# Nanobody mutations against a phage DprA-like protein

The nanobody covers a surface made of two neighboring parts of the target: a loop near the start of the chain, rich in glycine and hydrophobic residues, and a patch where helix ends and short loops meet. The target is a DprA-like DNA processing chain A from unclassified Caudoviricetes, the tailed bacteriophages. Binding effects here were estimated from computed structures, themselves models, and none has been tested in the laboratory.

Target sequence: MTAQLAETPVGFDLNQPFYRVIVTGSRDWLEAPSVWRPLDALLQHYGRIAVVHGLCPDGADAHAETWLQRNAGPRVRPGRFPADWPRYKGRAGFIRNGVMVRSGADLVLAFANPCSRRRPWCPPGKHPSHGTADCVAQAREAGIPIKFSPEGMSW

Starting nanobody sequence: QVQLVESGGGSVQAGGSLRLSCAASGSTSSIYVMGWFRQAPGKEREGVAALFTGDRITYYANSVKGRFTVSLDNAKNTVYLQMNSLKPEDTALYYCAAKTTGGTRVSEERYYSYWGQGTQVTVSA

Backbone model:
């Protein structure tokens, strides 16, 4: 698996930053337009954005990737952070989330469906999947604003 | 609750090198970005370089890219600015600053909560 950091040059331009948004969400998030609309709005508003995601083959990551391909050009930069499942096994997703958050971001967009597997320690009612909840928790620790779909994503 | 102390400033002729140090103490685990800023006489303070402490991703102003390198020694909680091929235009008071949030607007001084006292760099022709 090729590391996504190979597409990002070392030593970025300090004075021409892309507005950087992390997309995180459930692998069973089916509504692609709900992911695309806020990305369109951010691009329109900021003029240059980087869209960062975990490169999961389904769900919010997949929709963000489709958006990136459809909007490819000088105003849009992808940040792809695949998990290294062979090396880290069950911890791979959490380690990847840490790397993703520690690379910095201006906003997290969270597309969370209820956890598909209930555990004894799960809170009652709806809650984000464990991978999405981890990314959100790490982003909160880093002081990165988080918006949840759809209620938090009104612009 | 973070203290920053710069050192390594001085006078040097054009083409020379200097290495600035910024030792951090206190709640250093809360630091997401270490930045270097400079202020030349009669000019506004400007960003020079920044380093994210977690993954070591770096940013540089175009005027210093290729000549300056920012690095971090975690064991010493010290960030360095290696300045090579110095020019008279690099003459300024250099500040180290710490940002305790993970946003990427690292050139804007208003996002940095802790600042050092500054160290003077003078480059003569």

Residues are numbered sequentially along each chain, not by an antibody scheme.

In the starting model, the binder's CDR2 lay along the target's first loop. I57 and Y59 rested against target F12, Y59 also reached L14, and the backbones of T58 and Y60 hydrogen-bonded to that loop. F52 and D55 sat by target S103. From CDR1, Y32 met target A142. In CDR3, G102 made backbone hydrogen bonds with A105 and A142, T104 engaged R20, A105 and D106, and V106 and S107 touched L14. This design was the first incumbent.

## F to Q at position 52

The mutation F to Q at position 52, in CDR2, was predicted to be harmful, so the starting design remained the incumbent. F52 had lain against target S103 and G104; Q52 kept only slight contact with both. A likely reason is that a polar amide replaces a broad aromatic ring and buries less surface there.

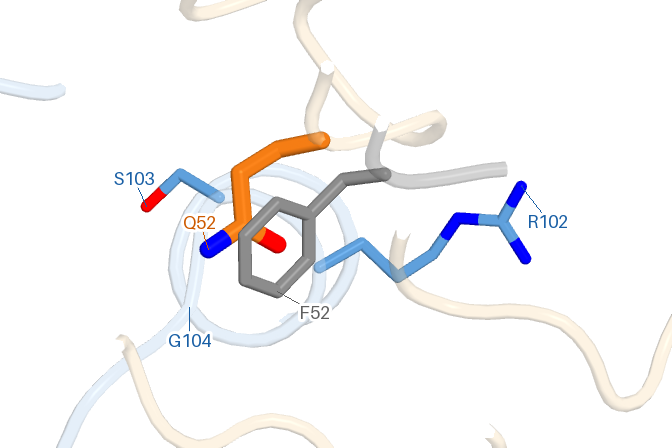
F52Q, with the old side chain in gray, the new one in orange and target residues R102, S103 and G104 in blue. Each close-up shows one of several predicted models, with close polar atoms joined by dashes; a bond that most other predictions lack is treated as absent in the text.

## I to Y at position 57

The mutation I to Y at position 57, also in CDR2, was predicted to be strongly deleterious, and the incumbent stood. I57 had nestled against target F12. With Y57 the modeled complex was too uncertain for its contacts to be read. Tyrosine is much bulkier than isoleucine, so poor fit beside F12 is a plausible cause.

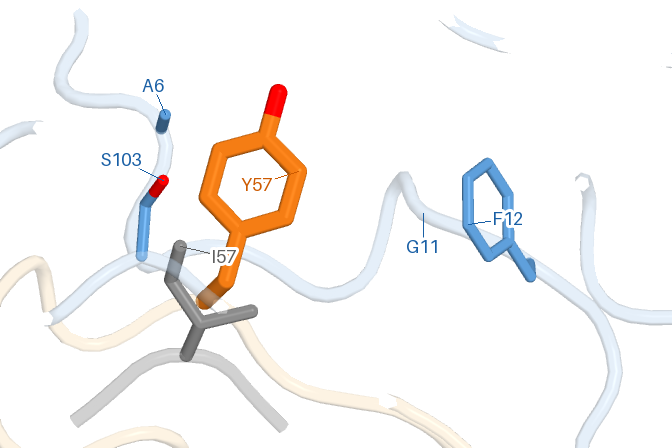
I57Y beside target residues A6, G11, F12 and S103.

## G to E at position 102

The mutation G to E at position 102, in CDR3, was predicted to diminish binding severely; the incumbent was kept. G102 had joined its backbone to those of target A105 and A142. The E102 mutant gave no dependable placement on the target. Glycine has no side chain, and glutamate brings a long, charged one, which probably suits such close backbone contact badly.

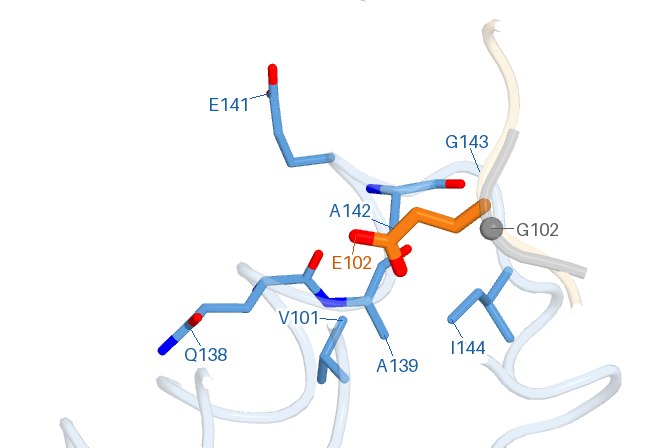
G102E, laid onto the earlier design's pose, near target residues V101, Q138, A139, E141, A142, G143 and I144.

## R to K at position 110

The mutation R to K at position 110, late in CDR3, was predicted to boost binding greatly, and this mutant became the incumbent. Neither R110 nor K110 held a steady contact with the target, and both are positively charged. Elsewhere, the backbone of S29 gained a hydrogen bond to target R102, and G54 gained a backbone-to-backbone one with the same residue. Those gains accompany the improvement, but the contacts do not show how a change at position 110 would produce them.

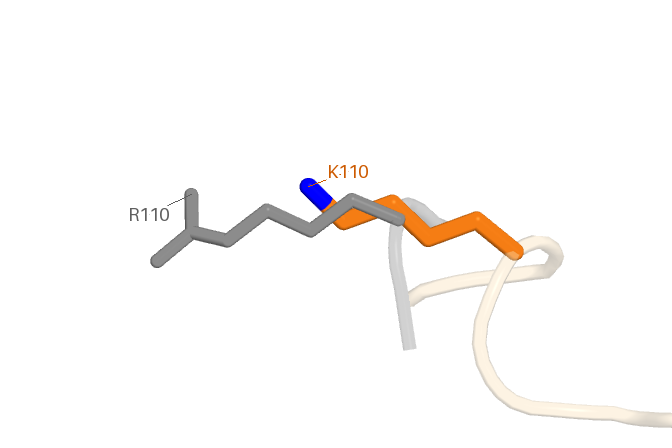
R110K, where no target residue is close enough to be drawn.

## Y to I at position 32

The mutation Y to I at position 32, in CDR1, was predicted to be very harmful, leaving the R110K mutant as the incumbent. There, Y32 lay against target R102 and A142. I32 left the model without a reliable arrangement of the two proteins. Isoleucine is greasy but lacks the aromatic ring and hydroxyl of tyrosine, and their loss may explain the prediction.

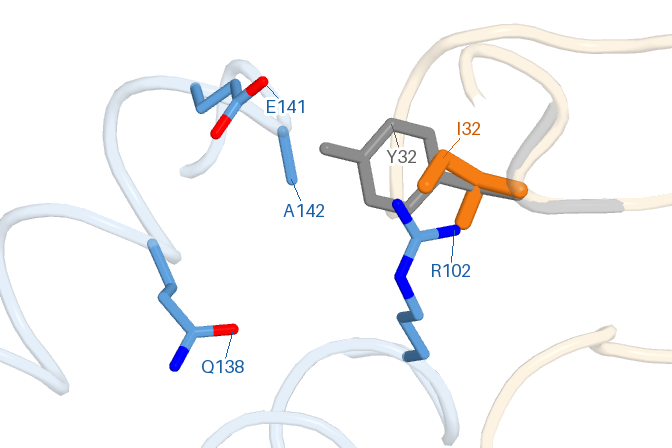
Y32I, laid onto the earlier design's pose, near target residues R102, Q138, E141 and A142.

## S to A at position 107

The mutation S to A at position 107, in CDR3, was predicted to be beneficial, and the mutant carrying it became the incumbent. S107 had touched target L14, and A107 did the same. Alanine drops the serine hydroxyl, which perhaps suits a hydrophobic neighbor such as leucine. The side chain of K65 also gained a hydrogen bond to the backbone of target G11.

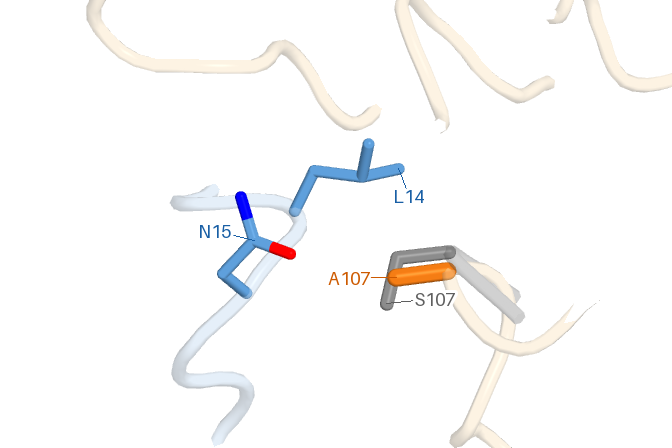
S107A beside target residues L14 and N15.

## G to P at position 54 with T to S at position 104

The paired mutations G to P at position 54, in CDR2, and T to S at position 104, in CDR3, were together predicted to be strongly deleterious; the incumbent was unchanged. G54 had only grazed target R102, whereas T104 had rested against R20, A105 and D106 and formed hydrogen bonds with D106. The double mutant had no trustworthy modeled interface. Proline is rigid and cannot donate a backbone hydrogen bond, while serine lacks threonine's methyl group. Either change could matter, and this mutant cannot separate them.

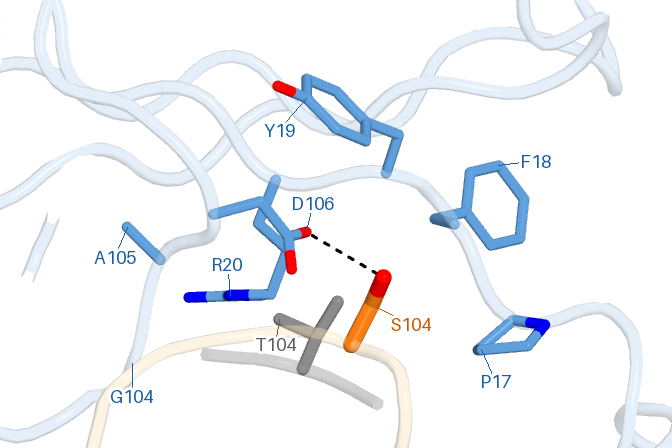
T104S near target residues P17, F18, Y19, R20, G104, A105 and D106.

## S to R at position 30

The mutation S to R at position 30, in CDR1, was predicted to be harmful, so the S107A mutant stayed the incumbent. S30 had no steady contact with the target, and R30 found none. The mutation adds length and positive charge, yet the contacts offer no explanation for the lower predicted affinity.

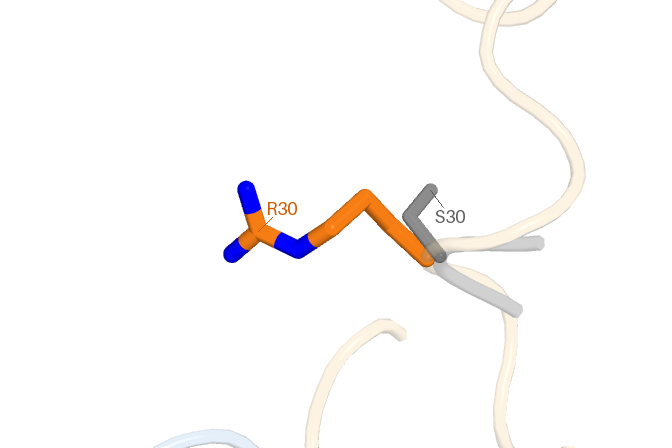
S30R, where no target residue is close enough to be drawn.

## I to D at position 57

The mutation I to D at position 57 was predicted to diminish binding drastically, and the incumbent held its place. I57 still lay against target F12 before the change; afterward, the modeled interface could not be relied on. Aspartate is charged and poorly matched to a phenylalanine neighbor, which probably accounts for much of the predicted loss.

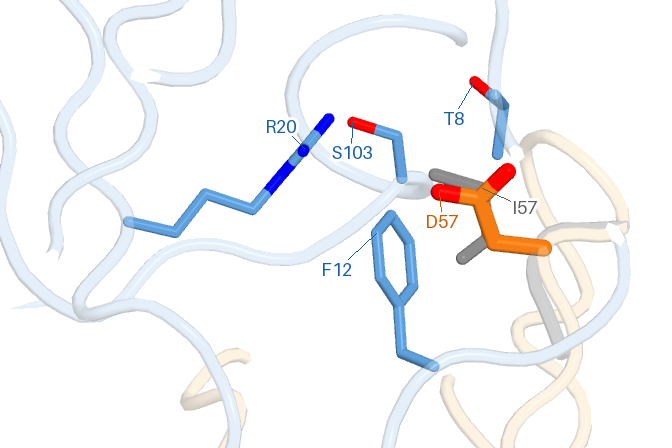
I57D, laid onto the earlier design's pose, near target residues T8, F12, R20 and S103.

## I to Y at position 31

The mutation I to Y at position 31, in CDR1, was predicted to be deleterious, and the incumbent carried on unchanged. The backbone of residue 31 hydrogen-bonded to target R102 with either side chain. What disappeared was the hydrogen bond from the K65 side chain to the backbone of target G11. That loss may contribute, though the contacts do not reveal how the larger tyrosine would cause it.

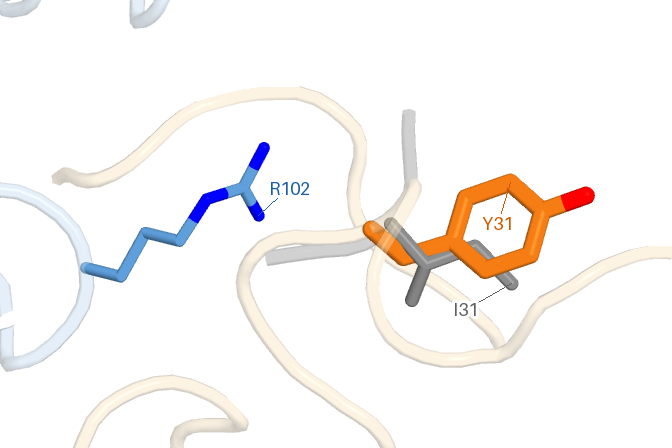
I31Y beside target residue R102.

## Y to L at position 32

The mutation Y to L at position 32 was predicted to be highly damaging to binding; the incumbent remained. Unlike I32, L32 left a readable interface and still lay against target R102 and A142. I57 gained contact with target L5, while K65 lost its hydrogen bond to the backbone of G11. Leucine, like isoleucine, has no aromatic ring or hydroxyl, so greasy contact alone seems a poor substitute for tyrosine here.

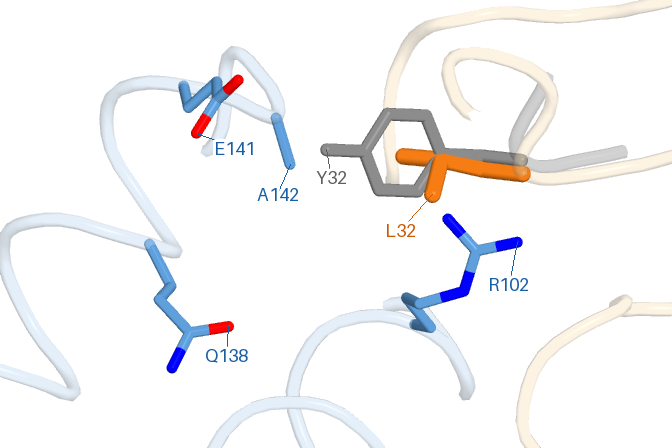
Y32L near target residues R102, Q138, E141 and A142.

## Y to M at position 59 with G to W at position 102

The paired mutations Y to M at position 59, in CDR2, and G to W at position 102, in CDR3, were predicted to be severely harmful in combination, and the incumbent was retained. Y59 had lain against target F12, L14 and P17, and G102 had paired its backbone with A105 and A142. Neither set of contacts could be established for the double mutant. Tryptophan's bulk at position 102 is a likely problem, given the earlier prediction for glutamate there, but the share due to Y59M is unknown.

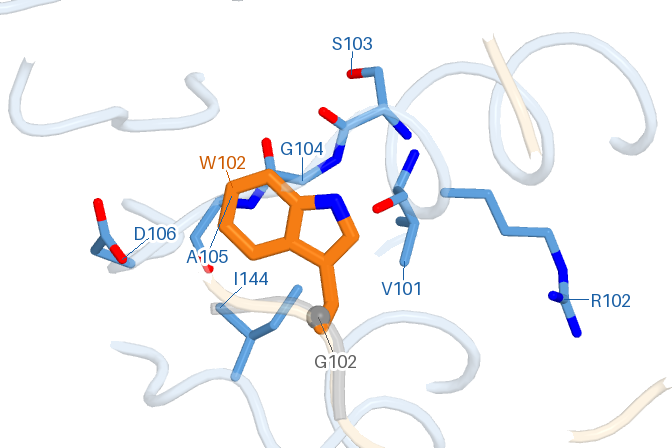
G102W, laid onto the earlier design's pose, near target residues V101, R102, S103, G104, A105, D106 and I144.

## V to L at position 106

The mutation V to L at position 106, in CDR3, was predicted to be detrimental, so the incumbent was not replaced. V106 had made only marginal contact with target L14, and L106 touched it more fully. The contacts therefore do not explain the result: the longer hydrophobic side chain gained local contact while predicted affinity decreased.

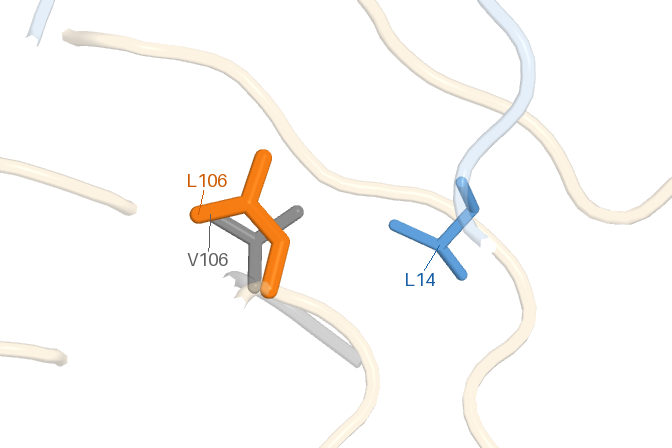
V106L beside target residue L14.

## S to R at position 30 with G to N at position 103

The paired mutations S to R at position 30, in CDR1, and G to N at position 103, in CDR3, were together predicted to be helpful, and the double mutant became the incumbent. R30, like S30, had no steady target contact. Residue 103 stayed at the edge of target A105 and D106 as either glycine or asparagine. Since S30R alone had been predicted to be harmful in the same background, G103N appears favorable when R30 is present. Its effect alone remains unknown, and the contacts do not explain the gain.

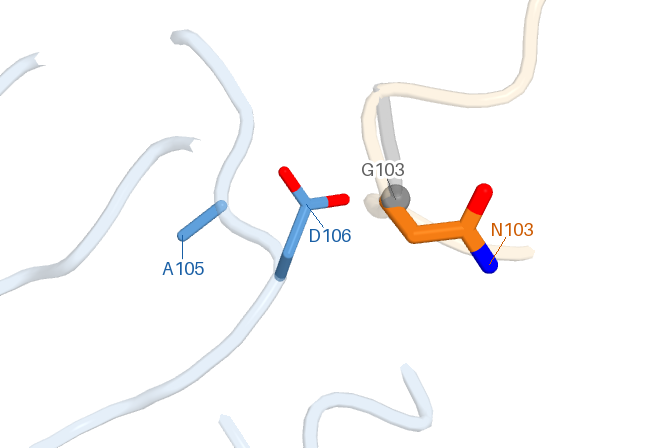
G103N beside target residues A105 and D106.

## R to G at position 56

The mutation R to G at position 56, in CDR2, was predicted to be essentially neutral, and the S30R and G103N mutant remained the incumbent. Neither R56 nor G56 made a steady contact with the target. Removing a long, charged side chain that was not engaged there plausibly cost little.

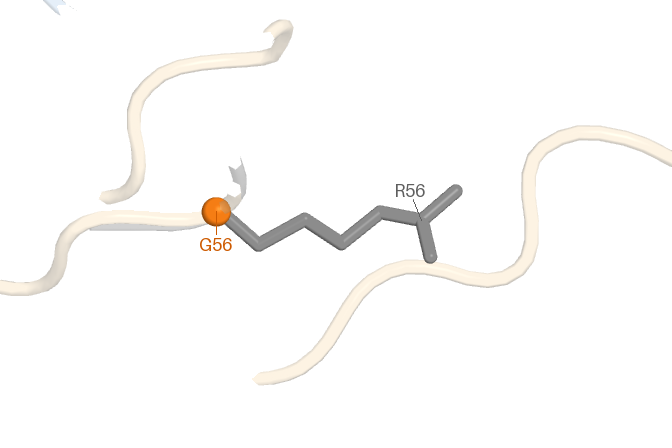
R56G, where no target residue is close enough to be drawn.

## I to T at position 57

The mutation I to T at position 57 was predicted to be roughly harmless, with no clear gain, so the incumbent was kept. I57 had touched target F12 and S103; T57 kept only the F12 contact. The backbone hydrogen bond between G54 and target R102 also vanished, as did D55's contact with F81. Threonine is compact and uncharged, which may be why it was tolerated where tyrosine and aspartate were not.

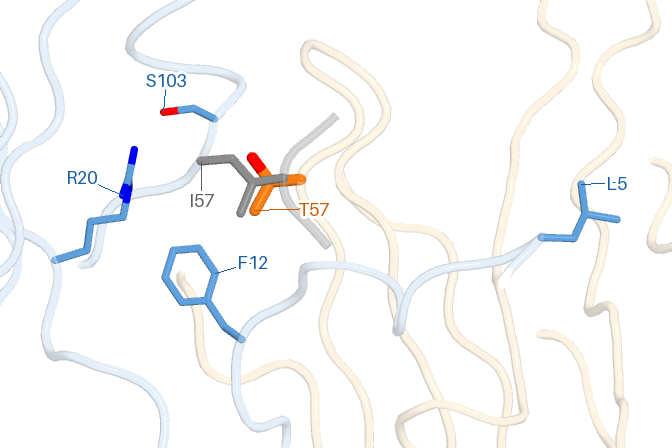
I57T near target residues L5, F12, R20 and S103.

## N to M at position 103

The mutation N to M at position 103, in CDR3, was predicted to be profoundly deleterious, and the incumbent was left in place. N103 had lightly met target A105 and D106, whereas M103 moved into contact with P145. D55 gained a salt bridge with target R20, but I57 lost S103 and N62 lost its hydrogen bond to D13. Methionine is longer and less polar than asparagine, which may favor this different, less suitable set of contacts.

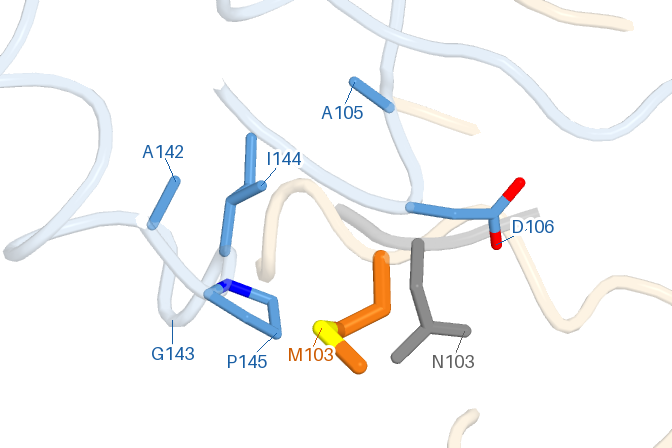
N103M near target residues A105, D106, A142, G143, I144 and P145.

## The overall best design

The best design was the S30R and G103N mutant, which also carried R110K and S107A. Its predicted affinity was far higher than that of the starting design, and its modeled interface was well defined.

Final nanobody sequence: QVQLVESGGGSVQAGGSLRLSCAASGSTSRIYVMGWFRQAPGKEREGVAALFTGDRITYYANSVKGRFTVSLDNAKNTVYLQMNSLKPEDTALYYCAAKTTGNTRVAEEKYYSYWGQGTQVTVSA

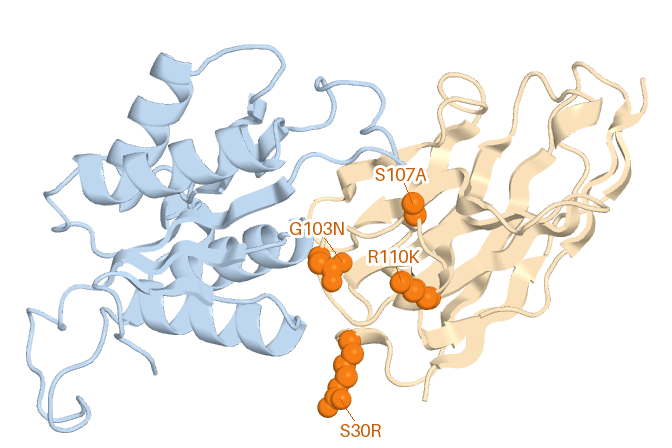
The whole final complex, with the target in pale blue, the binder in pale orange and the side chains that differ from the start as orange spheres.

## What this target wants from a binder

The predictions favor an aromatic residue against the target's R102 and A142. Y32 fills that role, and both aliphatic replacements were predicted to be much worse. F52 is likewise favored over glutamine beside R102, S103 and G104.

Against F12, position 57 favors a compact, uncharged side chain: isoleucine and threonine were predicted to be about equal, while bulky tyrosine and charged aspartate fared far worse. Y59 also spans F12, L14 and P17, but its only replacement came with a second mutation, so its importance is less certain.

In CDR3, glycine at position 102 is favored where the backbone meets A105 and A142. Glutamate there was strongly disfavored, and tryptophan was too, though only alongside Y59M. T104 is worth keeping for its contacts with R20 and D106, with the caveat that serine was tried only together with G54P. Near L14, small residues look best: alanine was favored over serine at position 107, and valine over leucine at position 106.

Away from direct contact, lysine is favored over arginine at position 110, isoleucine over tyrosine at position 31 and asparagine over methionine at position 103. Arginine at position 30 looked useful only with N103. Position 56 seems free to vary. Overall, the predictions advise against charge beside F12, bulk at G102 and the assumption that more contact always means stronger binding.